# Shaping an antibody Fv against the ICEBs1 excisionase

The ICEBs1 excisionase from Bacillota posed a mixed chemical problem. Its largely helical binding site set greasy side chains beside charged ones, so an antibody had to cover nonpolar surface without stranding polar groups away from water. All structures and binding effects here were computed, and only experiments could confirm them.

Target sequence: MKKSYLTSKDVMEITGVKKAKAYEIIRGLREKSFDGKEPWGDTYEAQYIGKKVIPVSIFIKAFPHAKAAIRSME

Starting Fv: VH: EVQLQQSGPELVKPGASVKMSCKASGYTFTKDYMHWVKQKPGQGLEWIGYIFIPFDIIKYNEKFKGKATLTSDKSSSTAYMELSSLTSEDSAVYYCARGSTLDYWGQGTLVTVSA VL: DIVMTQSPATLSVTPGDRVSLSCRASQSIDNYLHWYRQKSHESPRLLIKYASTLESGIPSRFSGSGSGSDFTLSINSVEPEDVGVYYCQNVYGIPLTFGSGTKLEIK

Predicted starting complex, target first:
Amino acid sequence: MKKSYLTSKDVMEITGVKKAKAYEIIRGLREKSFDGKEPWGDTYEAQYIGKKVIPVSIFIKAFPHAKAAIRSME
Amino acid sequence: EVQLQQSGPELVKPGASVKMSCKASGYTFTKDYMHWVKQKPGQGLEWIGYIFIPFDIIKYNEKFKGKATLTSDKSSSTAYMELSSLTSEDSAVYYCARGSTLDYWGQGTLVTVSA
Amino acid sequence: DIVMTQSPATLSVTPGDRVSLSCRASQSIDNYLHWYRQKSHESPRLLIKYASTLESGIPSRFSGSGSGSDFTLSINSVEPEDVGVYYCQNVYGIPLTFGSGTKLEIK
């Protein structure tokens, strides 16, 4: 796969949800990837706070059936 | 420990609708997938669709769009499938199966469409 | 749609035999393939996930191999309880198609 990250538009295309739900998905999966740790504030990951993107590697764990759809975006 | 208890058999007439249930226990219903699978008597398995329950994302096999409607009730840990405009081609056992790997299956609901 | 082709349709064996069941996808699906066994009058049971990972509780005589478009389920010493129909399933992309099945029988 050549894509490293998915935008909210990408998530909308893959899942068929509207923009607000796509943000909810990205936020929810990113929060789970921090294993209960605070995902915001003064951590070195702060550069991703407020951005509506998610790594493909994290997304595919929750949406394994999206593999073909993600490949088609390359 | 994980159990998927499906509703009982249905004998229905052509043109009617039927709604069947799949009640989950022994795991966190709201964190997982629920798939539905059709099996005609003596035949193979056909994937109908799934709900990814955390986000209420529903995907259908195109073949079943307009035929099957998938819903869930998080408060009762129950998934539902409704089949509409029934014909003899809809006579089958219908399974629910949880997880992205379909690792636990219900016992099946037999639907018989008979004039 | 990704078509999953299983062969043979029926396989008759003696207990203790080593057997191999074939599943072919109409396009590359990486390792996004699961194997199930369905015994008579029962629901399907997951055996192998992601082509080669043995599901917890499944006997070690079962193994899976392959990637891309050609996949094999192997049973290194068939037991009478292994009678049933074996299905492969594409999980790479929707629709999540099953193969037509291989029926395993004891002679």

Numbering runs sequentially along each chain rather than by an antibody scheme. Antibody residues are labelled heavy or light, and all others belong to the target. Each trial was compared with the incumbent, the best design up to that point.

## 1. Light Val91

The Fv was modified with glutamine in place of light Val91, and its predicted affinity fell. This CDR-L3 valine had rested against the target's His65 and hydrogen-bonded to it through its own backbone. The variant yielded no reliable pose, but a longer, polar side chain may have fitted poorly there.

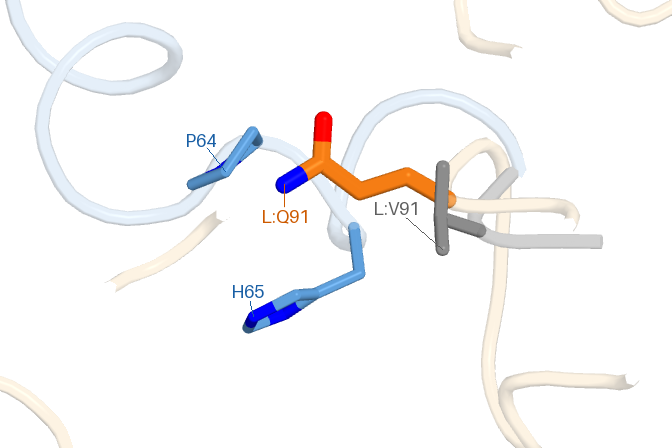
Glutamine in place of light Val91 near Pro64 and His65, with the old side chain gray, the new one orange and target residues blue. Dashes in these pictures mark polar contacts in a single prediction; only those that persist from model to model count as bonds in the text.

## 2. Heavy Phe29 and light Gly93

Swapped into the incumbent, isoleucine in place of heavy Phe29 and serine in place of light Gly93 impaired predicted binding. Heavy position 29 made no lasting target contact either way, and the serine, like the glycine, only grazed His65 and Ala68. Heavy Tyr33 gained packing against Ala62, but heavy His35 left His65 and light Tyr92 lost its backbone hydrogen bond to Ala68. The harm seemed indirect and could not be assigned to either mutation.

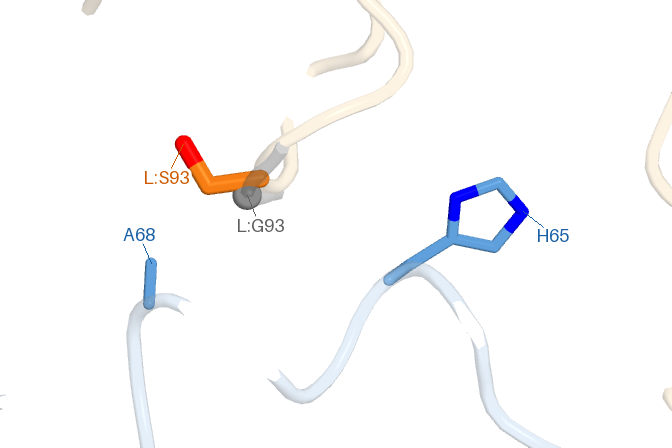
Serine in place of light Gly93, near His65 and Ala68.

## 3. Heavy Lys59

With leucine in place of heavy Lys59, binding was predicted to be severely compromised. The CDR-H2 lysine had lain against Thr15 and donated hydrogen bonds to the backbone of Ile14 and Thr15. Leucine perhaps suited this polar edge badly, though no trustworthy pose emerged to show why.

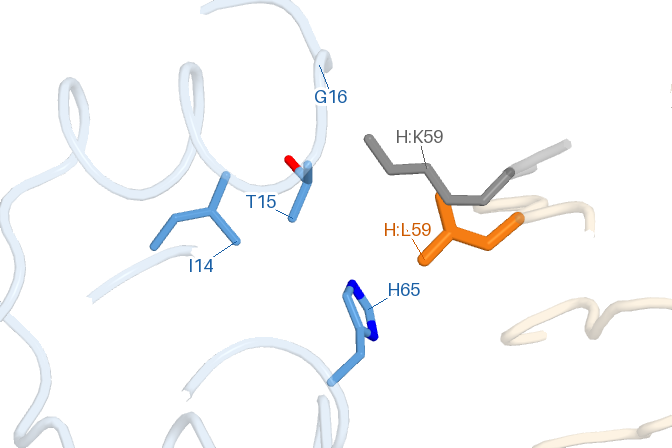
Leucine in place of heavy Lys59, near Ile14, Thr15, Gly16 and His65.

## 4. Light Asp30

The variant with glutamate in place of light Asp30 was a stronger predicted binder and became the incumbent. Both acids formed salt bridges from CDR-L1 to Lys67 and Arg71, so the contacts alone did not explain the gain. Glutamate's extra methylene may have let its carboxylate meet those flexible cations with less strain.

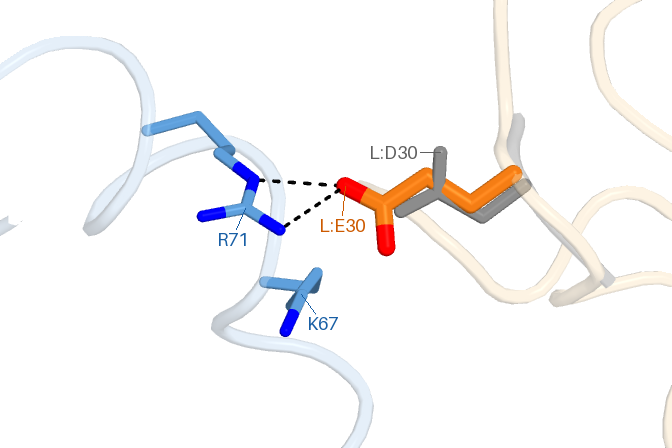
Glutamate in place of light Asp30, beside Lys67 and Arg71.

## 5. Heavy Gly99

Serine was put in place of heavy Gly99, and computed affinity held about steady. Neither residue touched the target consistently from this CDR-H3 position. The loop apparently had room for a small side chain, but the glycine stayed.

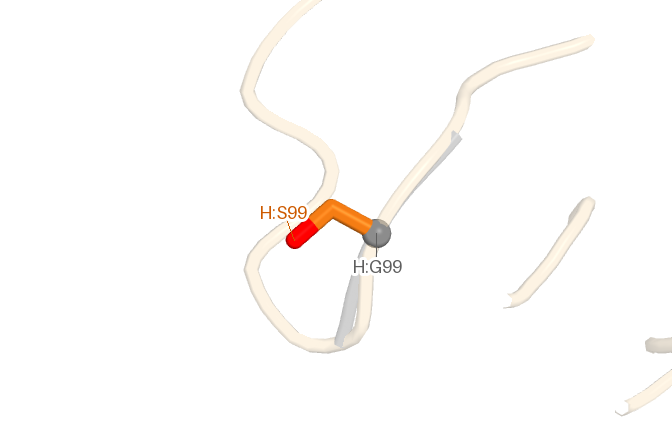
Serine in place of heavy Gly99, with no target residue close enough to be drawn.

## 6. Heavy Phe55

Histidine in place of heavy Phe55 scarcely altered predicted binding and was not kept. The CDR-H2 phenylalanine had contacted Glu24, Ile25 and Leu29, with a hydrogen bond from its backbone to Lys21. Histidine lacked that bond and leaned only on Lys21 and Ile25. Heavy Phe52 also lost Ala62, and heavy Lys59 its bond to Thr15. Why these losses cost so little was unclear.

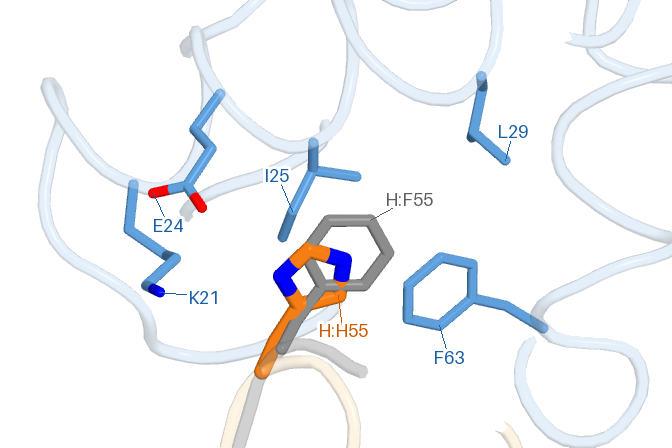
Histidine in place of heavy Phe55, among Lys21, Glu24, Ile25, Leu29 and Phe63.

## 7. Heavy Phe55

With tryptophan in place of heavy Phe55, predicted binding improved, making this the incumbent. Tryptophan kept the phenylalanine's contacts and also reached Phe63, although heavy Lys59 lost its bond to Thr15. The broad indole probably covered more of the hydrophobic patch formed by Ile25, Leu29 and Phe63 than either smaller ring could.

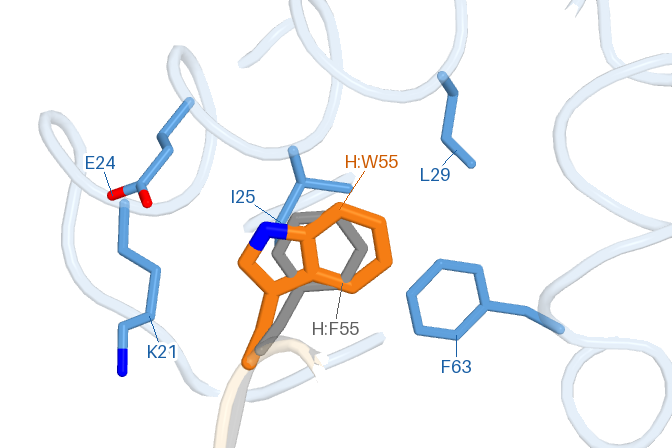
Tryptophan in place of heavy Phe55, among Lys21, Glu24, Ile25, Leu29 and Phe63.

## 8. Light Tyr92 and Gly93

The variant with glutamate in place of light Tyr92 and tyrosine in place of light Gly93 was a far weaker predicted binder. Tyr92 had lain across Lys67 and Ala68, bonding backbone to backbone with the latter, while Gly93 skimmed His65 and Ala68. The variant could not be placed with confidence. Removing one ring or crowding in another might each have been responsible.

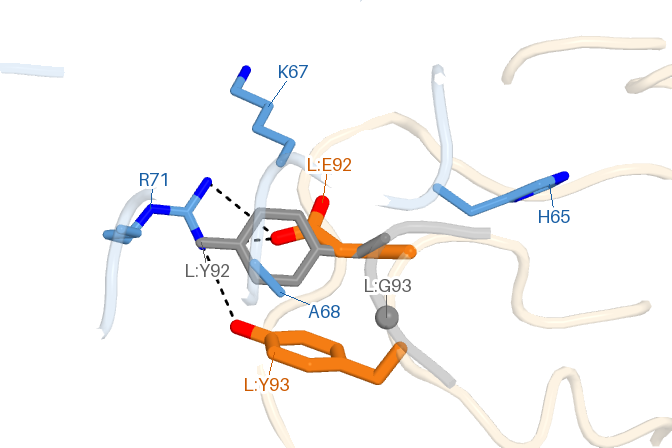
Glutamate in place of light Tyr92 and tyrosine in place of light Gly93, near His65, Lys67, Ala68 and Arg71.

## 9. Heavy Ile57 and light Val91

Tyrosine went in place of heavy Ile57 and isoleucine in place of light Val91, and predicted affinity fell sharply. The original residues had nestled against Thr15 and Phe63, and against His65, respectively. Both mutations added bulk, which suggested crowding, but no dependable pose was found and their effects could not be separated.

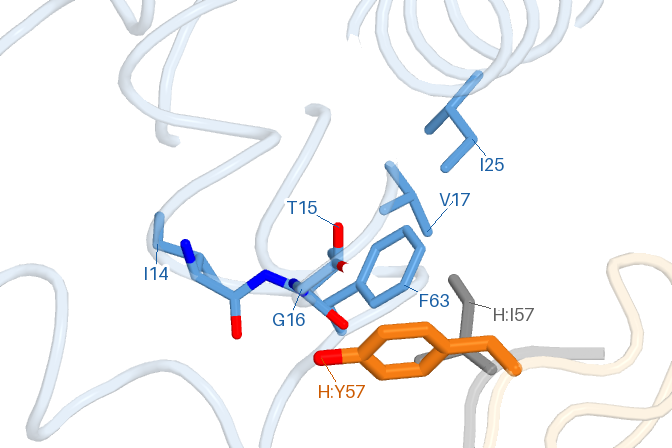
Tyrosine in place of heavy Ile57, laid onto the earlier design's pose near Thr15, Val17, Ile25 and Phe63.

## 10. Light Ile94

Introduced into the incumbent, proline in place of light Ile94 made little difference to computed binding. Both residues merely brushed His65, and light Tyr92 picked up a contact with Arg71. This part of CDR-L3 apparently tolerated proline's rigid backbone without profiting from it, and isoleucine remained.

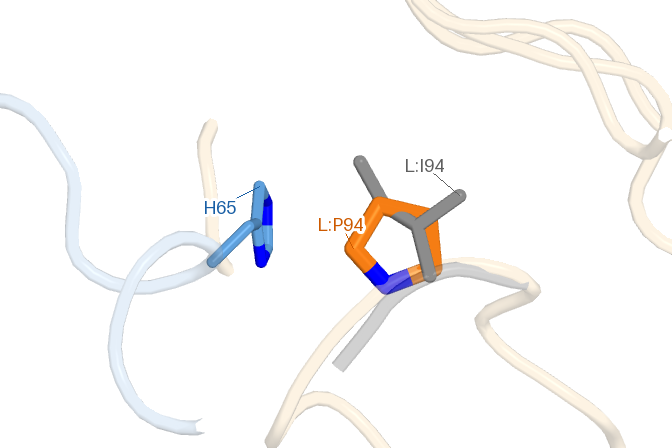
Proline in place of light Ile94, near His65.

## 11. Heavy Tyr33

With tryptophan in place of heavy Tyr33, predicted binding suffered badly. The CDR-H1 tyrosine had hydrogen-bonded to the backbone of Ala62 while pressing against Pro64 and His65. Tryptophan touched Asp35, Ala62 and Pro64, but gave up the bond and the His65 contact. Heavy His35 also lost His65, and a new bond to that residue from the backbone of heavy Ser100 evidently did not compensate. The tyrosine's hydroxyl probably mattered more than ring area.

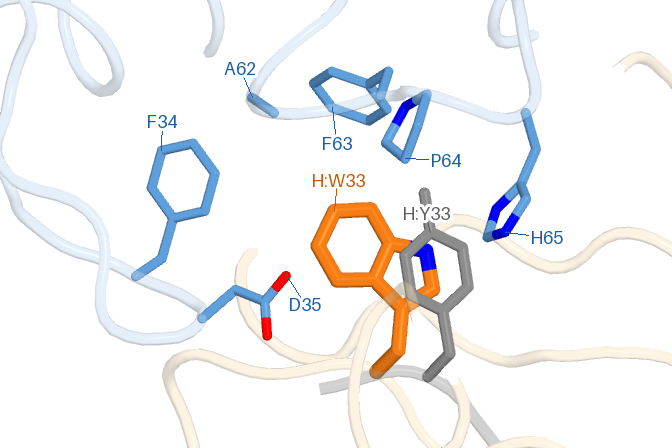
Tryptophan in place of heavy Tyr33, near Asp35, Ala62, Pro64 and His65.

## 12. Heavy Ile57 and Lys59

The variant with valine in place of heavy Ile57 and glutamate in place of heavy Lys59 was a stronger predicted binder, and both mutations were carried forward. Valine preserved the contacts with Thr15 and Phe63, and heavy Trp55 gained Gly28. Glutamate only grazed Ile14 and Thr15, so the lysine's remaining hydrogen bond had been dispensable here. A smaller neighbor may have let the tryptophan settle, or an acid may have suited this lysine-rich target, but neither mutation was tested alone.

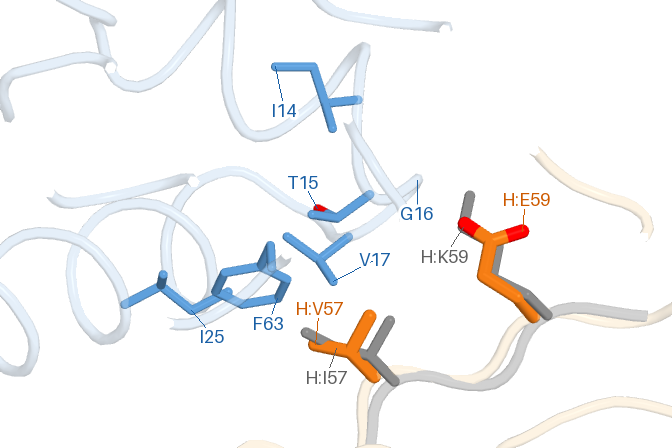
Valine in place of heavy Ile57 and glutamate in place of heavy Lys59, near Ile14, Thr15, Val17, Ile25 and Phe63.

## 13. Heavy Tyr33 and Glu59

Phenylalanine was put in place of heavy Tyr33 and threonine in place of heavy Glu59, and predicted affinity dropped steeply. Phenylalanine contacted Ala62, Pro64 and His65 but had no hydroxyl to bond with, and threonine lost steady contact with the target. Heavy His35 and Phe52 shed contacts and light Val91 lost its bond to His65, despite gains by heavy Val57 and Ser100. The result echoed trial 11 in implicating the hydroxyl, though the threonine could have contributed.

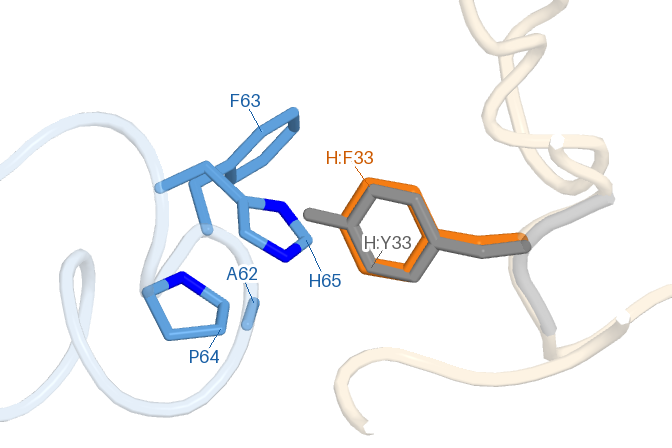
Phenylalanine in place of heavy Tyr33, near Ala62, Phe63, Pro64 and His65.

## 14. Heavy Val57 and light Gly93

Together, isoleucine in place of heavy Val57 and leucine in place of light Gly93 greatly impaired predicted binding. Valine had touched Thr15 and Phe63, and glycine had sat at the fringe of His65 and Ala68; the variant gave no credible pose. Because earlier incumbents had accommodated the isoleucine, the leucine was the likelier cause, though this was not isolated.

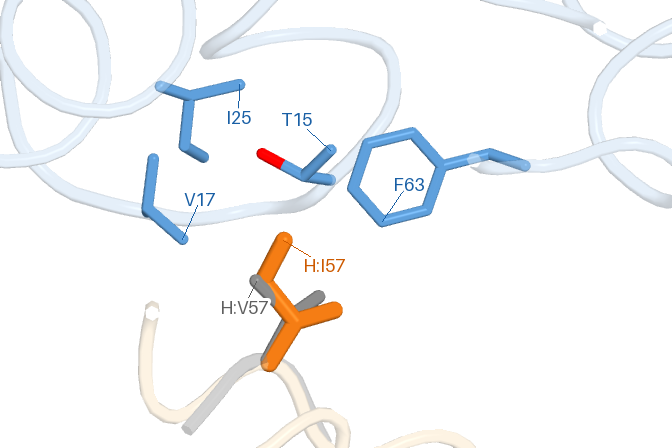
Isoleucine in place of heavy Val57, near Thr15, Val17, Ile25 and Phe63.

## 15. Heavy Phe52 and light Tyr92

With tryptophan in place of both heavy Phe52 and light Tyr92, binding was expected to be much poorer. The heavy tryptophan still met Ala62 and Phe63, while the light one added Arg71 to Lys67 and Ala68 but lost the backbone bond to Ala68. Phe63 traded heavy Trp55 and Val57 for heavy Tyr33 and Tyr50, and light Val91 lost its bond to His65. One or both larger rings seemed to have shifted the interface.

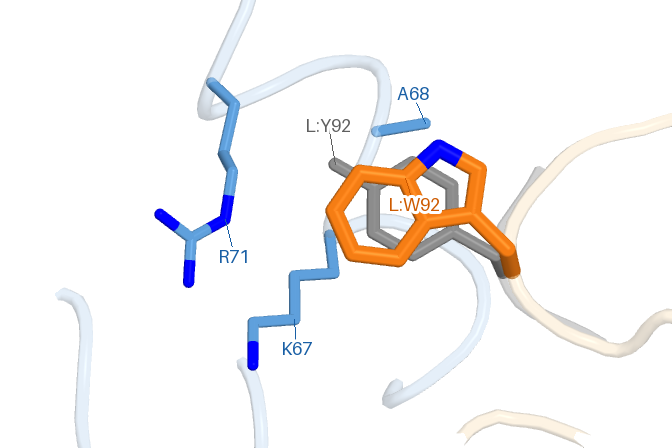
Tryptophan in place of light Tyr92, near Lys67, Ala68 and Arg71.

## 16. Light Tyr92

The variant with lysine in place of light Tyr92 was a much weaker predicted binder. It removed the ring that had covered Lys67 and Ala68 and brought a positive charge near Lys67 and Arg71. Lost packing and repulsion were both plausible, but no reliable pose was available to distinguish them.

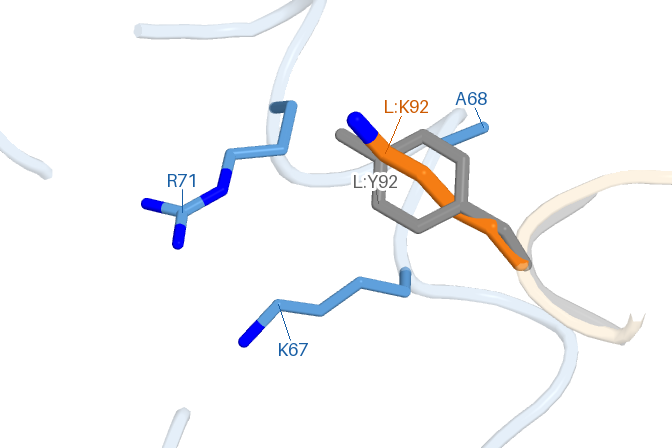
Lysine in place of light Tyr92, laid onto the earlier design's pose near Lys67, Ala68 and Arg71.

## What the target wanted

The best design came from trial 12 and combined light Glu30 with heavy Trp55, Val57 and Glu59. Its interface was modelled with confidence, and its predicted binding was far better than that of the starting Fv.

Final Fv: VH: EVQLQQSGPELVKPGASVKMSCKASGYTFTKDYMHWVKQKPGQGLEWIGYIFIPWDVIEYNEKFKGKATLTSDKSSSTAYMELSSLTSEDSAVYYCARGSTLDYWGQGTLVTVSA VL: DIVMTQSPATLSVTPGDRVSLSCRASQSIENYLHWYRQKSHESPRLLIKYASTLESGIPSRFSGSGSGSDFTLSINSVEPEDVGVYYCQNVYGIPLTFGSGTKLEIK

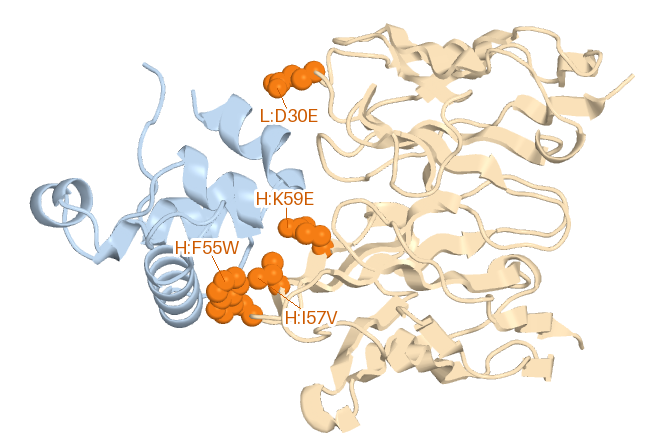
The whole final complex, with the target pale blue, the binder pale orange and side chains that differ from the start as orange spheres.

The predictions favored a broad aromatic at heavy 55 over the patch around Ile25, Leu29 and Phe63, flanked by heavy Phe52 and a compact aliphatic residue at heavy 57. Valine served there in partnership with glutamate at heavy 59. They also favored glutamate at light 30, facing Lys67 and Arg71.

The target's stretch from Ala62 to Ala68 appeared to need a close fit. Heavy Tyr33 supplied a hydroxyl for the Ala62 backbone, light Val91 joined heavy His35, heavy Tyr50 and light Leu96 around His65, and light Tyr32 and Tyr92 lay against Lys67. The predictions argued against replacing heavy Tyr33 or light Tyr92, lengthening light Val91, or placing leucine at heavy 59. Side chains at light Gly93 also looked risky, although they were tried only alongside other mutations.